Client: The target is a pentapeptide repeat-containing protein from Streptomyces.

Target sequence: MTDRYVEAIKLLASDRTVERLGGIYALERIMRDSPKDHLTVVEVLASFIREHTLVATDEEEPLQSDHHPTEPVQAALTVLGRRPIAHEPFRIDLRGTDLRGADLKQARLDRVRLGSARLDGSDLTEARLEDAWLQETRLEGVWLDRAYLSAANLRAANLRGASLVDANLAQAKLIGTDLSTAHGCTTEQIQAAAVLDESTKLPAVE

Starting nanobody, numbered sequentially: QVQLQESGGGLVQAGGSLRLSCAASGNPSSLFLMGWYRQAPGKEREFVAAIFRNGDAYYADSVKGRFTISRDNAKNTVYLQMNSLKPEDTAVYYCASLLSGYWGQGTQVTVSS

In silico complex, binder last:
């Protein structure tokens, strides 16, 4: 009898896009059918994303609006973002990953580790990012409309050009964060909701 | 990047045993899911075994009960213990980092009757 993991592993190891996609969706099915496998599948998907995107650097690069994850990476992000609710005794680790232009609408990314990742131009509309660790994350031109960022750690993150219409920033940590050209929220709204100091670069007064 | 180097191949009589090793270097996150594939002359490369970082192991049906994959995470090394070898196990055996798609150069295993 062939193990369901064996089939998913073989598909993920393929260099063919359609097979890699099949492997990712096979893992999603295992995760949904077998709660005991939830943590393993989450770690496989996160590891897959890291292994295919670990080129983010500290160096500044211009925003590139046409960058997107590969189809398998986007599928893995989508499956992670819509995973069943289960106890997770760890934070999903996506530190330093290059996720520019990712589609993360409505993704469940609460408590995720995204420190130093590149998310420029990605769509995080309505994403759940409560308690996420986003220190030094690049978020230029990101869509965060109606995103849930309560208590998120955005210390030294770059949010220039971000859209924050109706985003929930309650108790978000914005020390050193660059919001100078962000839009969809006012300086007053940010100051009322979030934790910040003199190093925080706030959007211009309307 | 990961670099993978296999060793331990050779010639063995049917019924014998060999132990393959795969030393990995580079990014430890690339070692989460390691495995072995093999390719016999004129055939496509086929899955043999895989092992997660936590030690959970999975096998092709053709090798279950005869082969054991294991790993030493402190040494970044993966092993394939091959017992009760058959002539049909003759192949080049490749170590792989399965999520990243990095492959070793391969090691020849020849099982004589």
């Amino acid at each position: 009898m062939t193990d369901r993991y064996v089939e998913a592993i073989k598909l993920l190891a393929s260099d063919r896009t359609v097979e890699r996609l099949g492997g990712i969706y096979a893992l999603e099915r295992i995760m949904r059918d077998s709660p005991k496998d939830h943590l393993t599948v989450v770690e496989v998907l996160a590891s897959f994303i890291r292994e295919h995107t670990l080129v983010a650097t500290d160096e500044e690069e211009p925003l590139q609006s046409d960058h997107h994850p590969t189809e398998p990476v986007q599928a893995a992000l989508t499956v992670l973002g819509r995973r069943p609710i289960a106890h997770e005794p760890f934070r999903i680790d996506l530190r330093g990953t290059d996720l520019r232009g990712a589609d993360l609408k409505q993704a469940r990314l609460d408590r995720v580790r995204l420190g130093s990742a590149r998310l420029d131009g990605s769509d995080l509309t309505e994403a759940r990012l409560e308690d996420a660790w986003l220190q030094e994350t690049r978020l230029e031109g990101v869509w965060l409309d109606r995103a849930y960022l309560s208590a998120a750690n955005l210390r030294a993150a770059n949010l220039r050009g971000a859209s924050l219409v109706d985003a929930n920033l309650a108790q978000a940590k914005l020390i050193g964060t660059d919001l100078s050209t962000a839009h969809g929220c006012t300086t007053e709204q940010i100051q009322a909701a979030a934790v910040l100091d003199e190093s925080t670069k706030l959007p211009a007064v309307e | 990047q990961v670099q993978l180097q296999e060793s331990g191949g050779g010639l063995v009589q049917a019924g014998g045993s060999l132990r393959l090793s795969c030393a990995a270097s580079g990014n430890p996150s690339s070692l989460f899911l390691m495995g072995w594939y093999r390719q016999a002359p004129g055939k496509e490369r086929e899955f043999v075994a895989a092992i997660f970082r936590n030690g959970d192991a999975y096998y092709a049906d053709s090798v279950k009960g005869r082969f054991t994959i294991s790993r030493d995470n402190a040494k970044n090394t993966v092993y394939l213990q091959m017992n009760s070898l058959k002539p049909e196990d003759t192949a080049v055996y490749y170590c792989a980092s399965l999520l990243s798609g990095y492959w070793g150069q391969g090691t020849q295993v020849t099982v004589s009757s």

Consultant: All structures and changes in binding discussed here are predicted, not measured.

Client: The first variant combines F32→R in the binder's CDR1 with S100→V in CDR3. F32 rests against target E43, V44 and S47, while S100 touches target E51 and hydrogen-bonds to it through the backbone. True or false: predicted binding changes very little.

Consultant: False; it deteriorates sharply, and no reliable binding arrangement emerges. Losing the aromatic ring may matter, but this pair cannot separate the two effects.

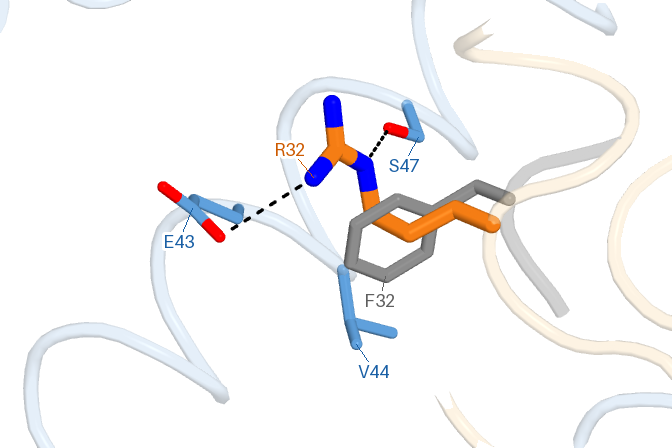
F32→R, with the old side chain gray, the new one orange, and target E43, V44 and S47 blue. Dashes in these pictures mark polar contacts in a single prediction; some don't hold up in repeat predictions, and the text doesn't count them.

Client: Binder Y58, in CDR2, covers target Y5, V6 and I9. I'm curious whether Y58→N leaves the target bound more firmly.

Consultant: No, much less firmly, by prediction. Asparagine contacts target M1 and hydrogen-bonds to the backbone of T2, while the binder loses contacts with I9 and A13. A small polar group probably cannot cover this hydrophobic patch.

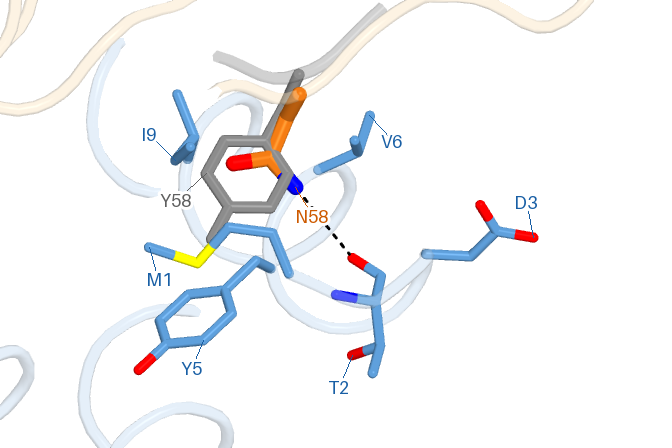
Y58→N beside target M1, T2, Y5, V6 and I9.

Client: Is complex formation favoured or disfavoured by S100→E, at the binder serine touching target E51?

Consultant: Strongly disfavoured in the model. The glutamate still touches E51, but the backbone hydrogen bond disappears, and the neighbouring negative charges likely repel.

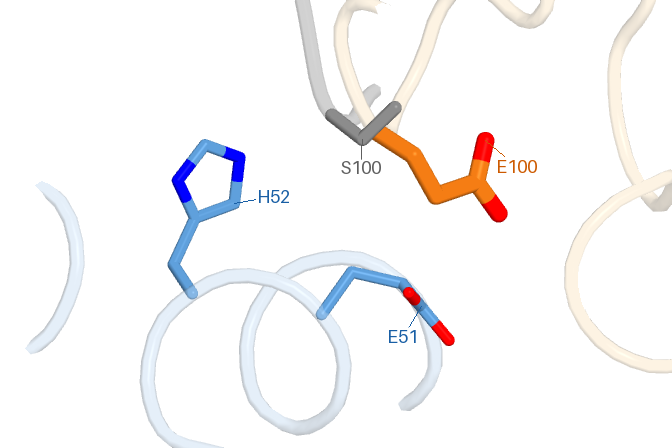
S100→E beside target E51 and H52.

Client: Will Y58→K, replacing the ring over target Y5, V6 and I9, let the binder engage more strongly?

Consultant: No, weaker binding is expected. Lysine keeps only Y5, and binder A50 loses target I9. Its slender chain seems an incomplete substitute for a broad ring.

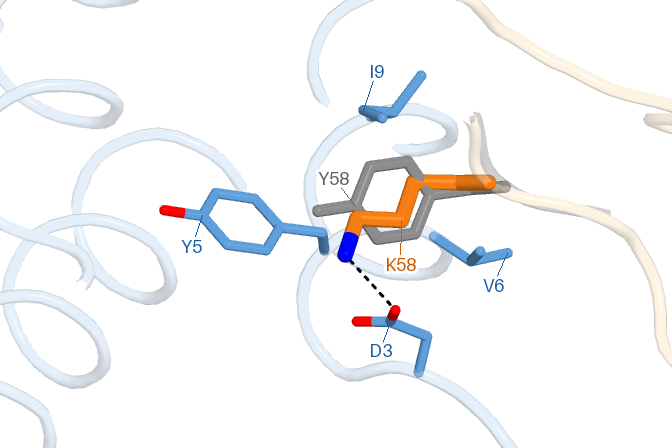
Y58→K near target Y5, V6 and I9.

Client: F32→Y adds a hydroxyl to the binder ring facing target E43, V44 and S47. Label this variant as gain, loss or neutral.

Consultant: A predicted gain, making it the incumbent, the best design so far. Tyrosine keeps those contacts, and its hydroxyl plausibly suits the polar surroundings of E43 and S47.

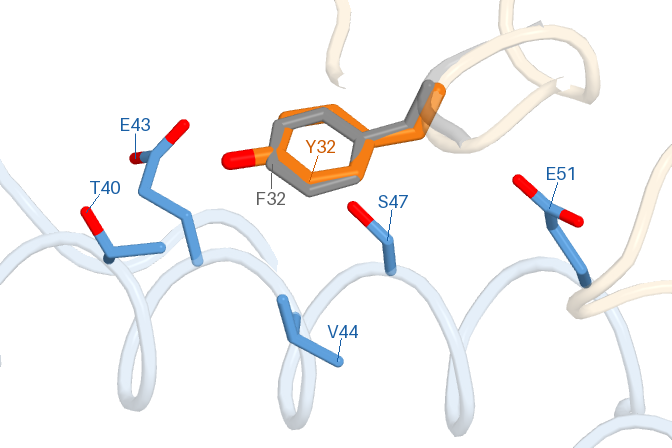
F32→Y against target E43, V44 and S47.

Client: In this incumbent, binder Y58 lies against target T2 and Y5. True or false: Y58→D changes binding very little.

Consultant: False; predicted binding deteriorates greatly, with no dependable placement of the binder. Aspartate is probably too short and too charged to replace the ring's packing.

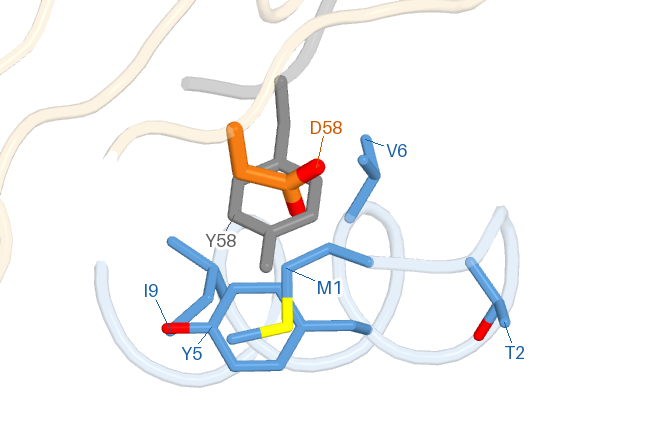
Y58→D with target T2, Y5, V6 and I9.

Client: Binder R53, in CDR2, sits near another positive charge, target R50. Does R53→S leave the target bound more firmly?

Consultant: No, far less firmly in the model. Serine finds no stable partner. New contacts appear elsewhere, including a salt bridge from binder K64 to target D3, but binder Y32, L98 and L99 lose target S47, A13 and F48, respectively. That rearrangement may outweigh any relief from repulsion.

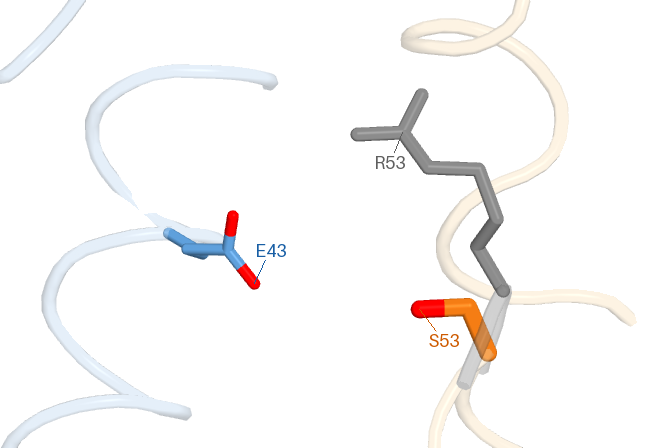
R53→S with target E43.

Client: Binder L33, in CDR1, touches target I9. Is complex formation favoured or disfavoured by L33→Y?

Consultant: Heavily disfavoured, according to the prediction, which yields no convincing complex. Tyrosine may be too bulky for the space beside I9.

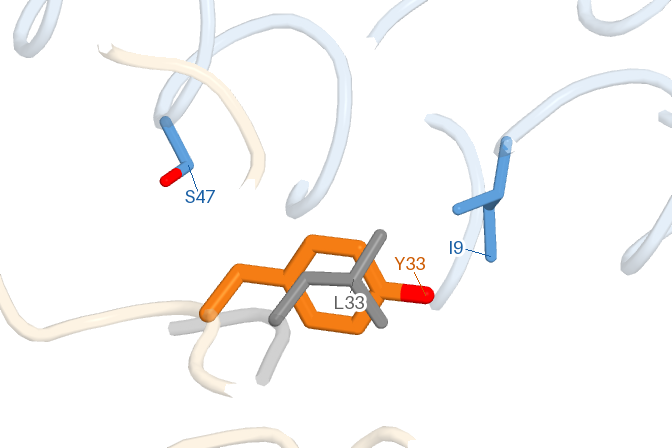
L33→Y near target I9 and S47.

Client: Binder S30, also in CDR1, contacts target E51. Will S30→Y let the binder engage more strongly?

Consultant: Yes, stronger binding is predicted, and the mutation is carried forward. Tyrosine keeps the E51 contact, while binder Y58 gains target I9 and binder L99 gains target E51. The larger side chain may help seat the whole binding face.

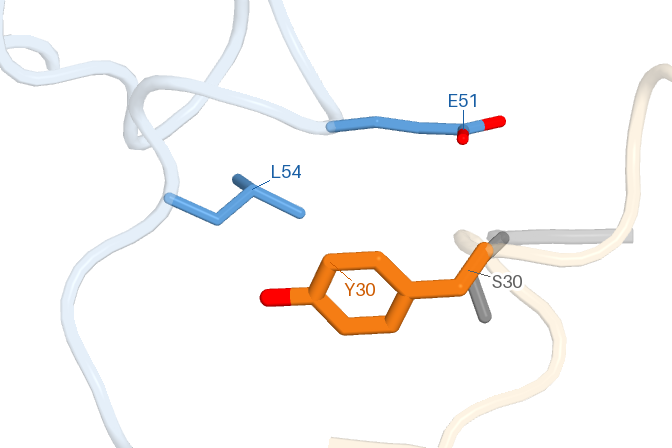
S30→Y beside target E51 and L54.

Client: Binder L99, in CDR3, meets target L12, V44, S47, F48 and E51, with a backbone hydrogen bond to H52. Is L99→I a gain, a loss or neutral?

Consultant: Neutral for computed binding, so the incumbent keeps leucine. Isoleucine retains F48, E51 and the bond to H52, which suggests these matter more than the contacts it gives up.

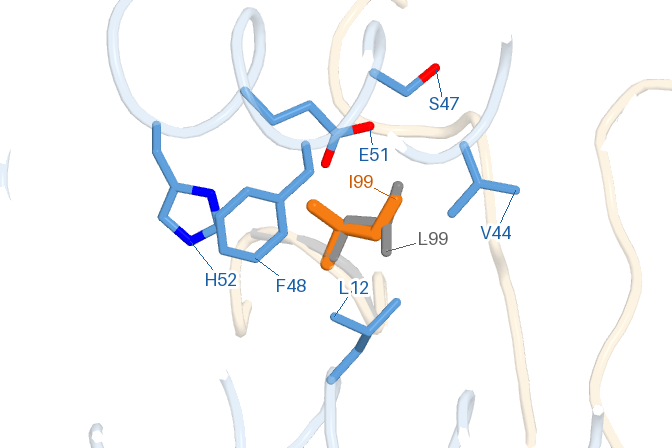
L99→I among target L12, V44, S47, F48, E51 and H52.

Client: Binder F52, in CDR2, leans on target I9 and V44. True or false: F52→Y makes little difference to binding.

Consultant: False; modelled binding is far poorer, and the binder's position becomes uncertain. Burying a hydroxyl among these nonpolar side chains is probably costly.

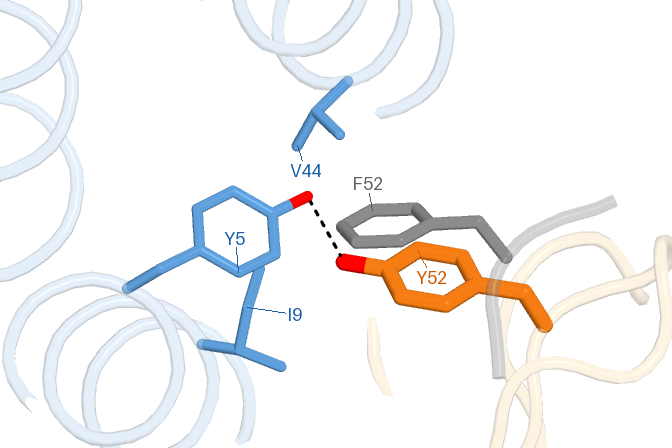
F52→Y with target Y5, I9 and V44.

Client: The next variant pairs Y59→M in CDR2 with L98→A in CDR3. Binder Y59 only grazes target V6, and binder L98 rests on target A13. Is the target held more firmly?

Consultant: No, the expected hold is much weaker. Methionine also just brushes V6, and alanine makes a backbone-to-backbone hydrogen bond with A13. Lost leucine packing is a plausible cause, though neither mutation is tested alone.

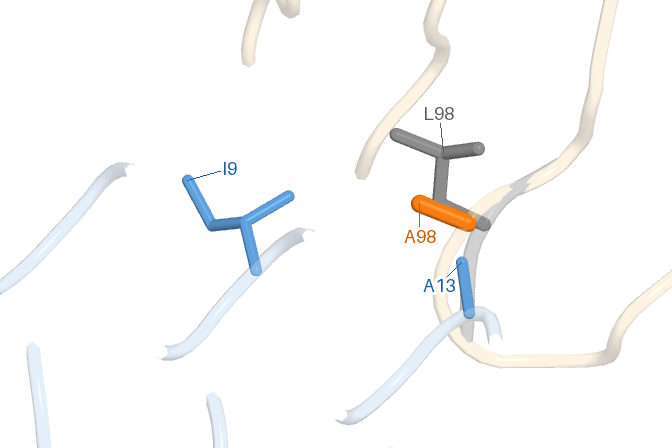
L98→A near target I9 and A13.

Client: Binder Y30 contacts target E51, and binder Y32 contacts target E43, V44 and S47. Do Y30→D and Y32→R together favour or disfavour complex formation?

Consultant: They are predicted to disfavour it greatly, leaving no trustworthy bound structure. Aspartate may repel E51, and arginine may fit poorly over V44, but their shares are unknown.

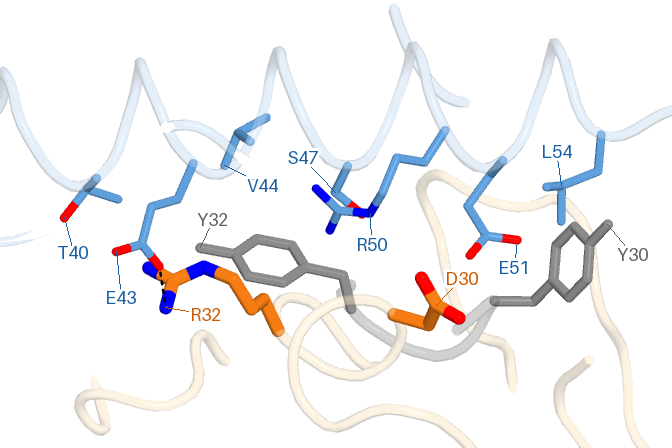
Y30→D and Y32→R with target E43, V44, S47 and E51.

Client: In CDR1, binder L31 skims target E51, and binder L33 sits against target I9. Will L31→H with L33→I strengthen engagement?

Consultant: Yes, computed binding improves, and both join the incumbent. H31 makes a backbone hydrogen bond to E51, I33 lightly touches target I9 and V44, and binder F52 gains target Y5. Either the new bond or the repacking could be responsible.

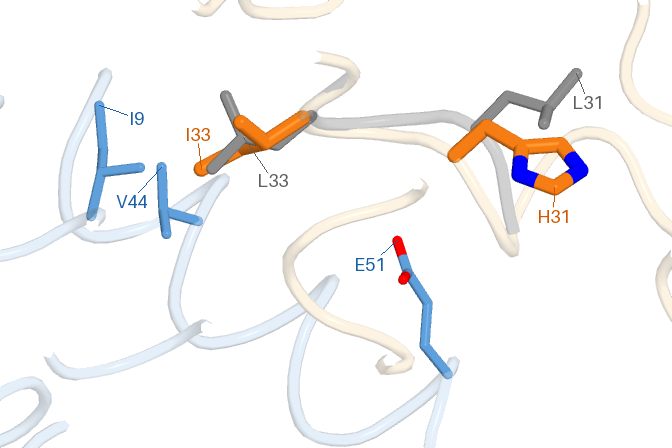
L31→H and L33→I with target I9, V44 and E51.

Client: Binder F52 now spans target Y5, I9, T40 and V44. How would you label F52→I: gain, loss or neutral?

Consultant: A large predicted loss. Isoleucine scarcely reaches T40 and V44, although binder I33 settles against I9 and V44. Hydrophobicity alone seems insufficient without the ring's reach and flat shape.

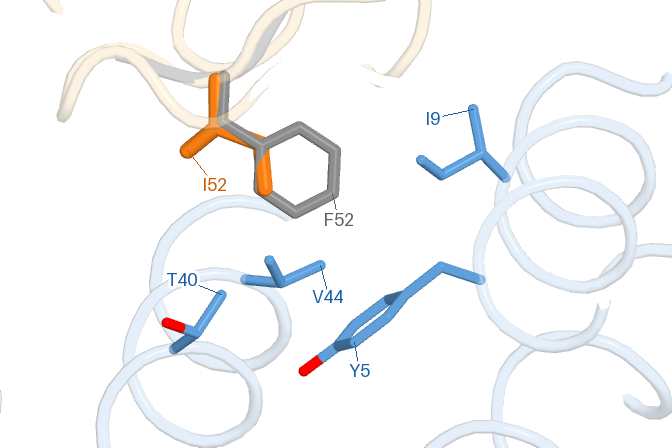
F52→I among target Y5, I9, T40 and V44.

Client: Binder A50, in CDR2, touches target I9. True or false: A50→M leaves binding nearly unchanged.

Consultant: False; binding deteriorates in the model. Methionine reaches target Y5, V6 and I9, but binder F52 and Y58 both lose I9, and binder L99 loses target E51. The longer chain appears to crowd out useful neighbours.

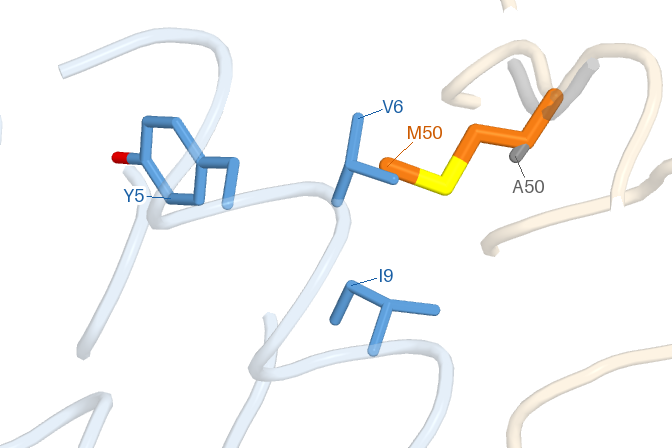
A50→M against target Y5, V6 and I9.

Client: Binder S97, in CDR3, has only a glancing contact with target E51. I wonder whether S97→H gives a firmer hold.

Consultant: No, a far looser one is predicted. Histidine presses against E51, while binder H31 and S100 lose their backbone hydrogen bonds to it. The added bulk likely disrupts that network.

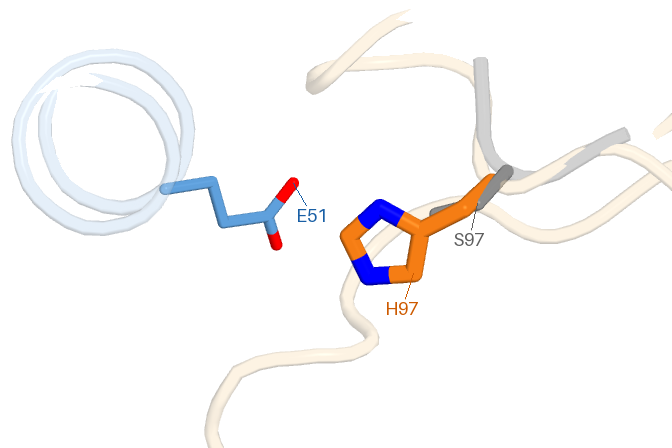
S97→H beside target E51.

Client: Binder Y58 now covers target D3, Y5, V6 and I9. Is complex formation favoured or disfavoured by Y58→G?

Consultant: Strongly disfavoured, as modelled. Glycine merely grazes target M1 and V6, binder A50 loses target I9, and binder H31 loses its bond to target E51. Removing the ring seems to unsettle even distant contacts.

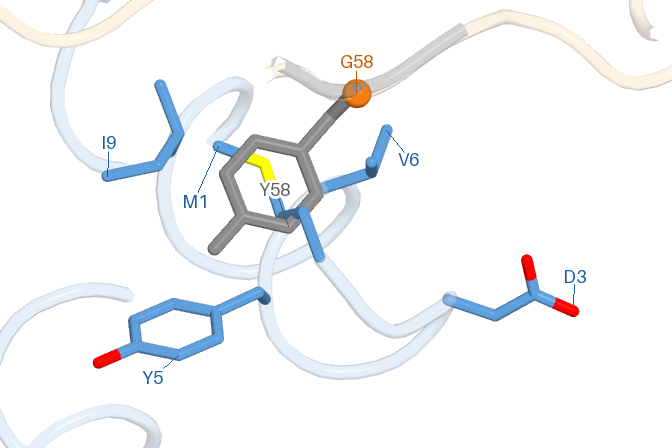
Y58→G with target M1, D3, Y5, V6 and I9.

Client: Which design is best overall?

Consultant: The one carrying S30→Y, L31→H, F32→Y and L33→I. Its predicted binding is far better than the starting nanobody's, and its interface is modelled with confidence.

Final sequence: QVQLQESGGGLVQAGGSLRLSCAASGNPSYHYIMGWYRQAPGKEREFVAAIFRNGDAYYADSVKGRFTISRDNAKNTVYLQMNSLKPEDTAVYYCASLLSGYWGQGTQVTVSS

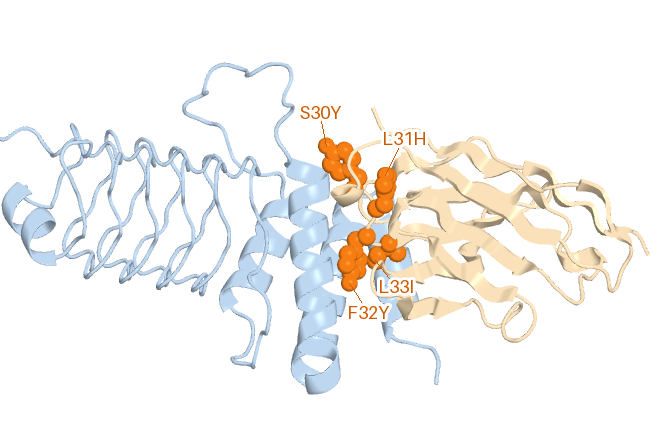
The final complex, with the target pale blue, the binder pale orange and the mutated side chains as orange spheres.

Client: What does this target want from a binder?

Consultant: The predictions favour aromatic cover over the helical surface around target Y5, V6, I9 and V44. On the binder, that means tyrosine at 58 and phenylalanine at 52, with a small residue at 50 and an aliphatic one at 33. Framework F47 covers target V6 and K10, and binder L98 covers target A13. Binder position 99 accepts leucine or isoleucine against target F48, with a backbone hydrogen bond to H52.

On the polar side, they favour tyrosines at binder 30 and 32. In the final model, the first lies against target E51 and L54, and the second hydrogen-bonds to target E43. Binder H31, Y32 and S100 make backbone hydrogen bonds to target E51, apparently helped by a small serine at binder 97. Binder R53 is preferred to serine despite the nearby positive charge.

They argue against an acidic residue at binder 100, extra bulk at 33, 50 or 97, a hydroxyl on the ring at 52, and removing the ring at either 52 or 58.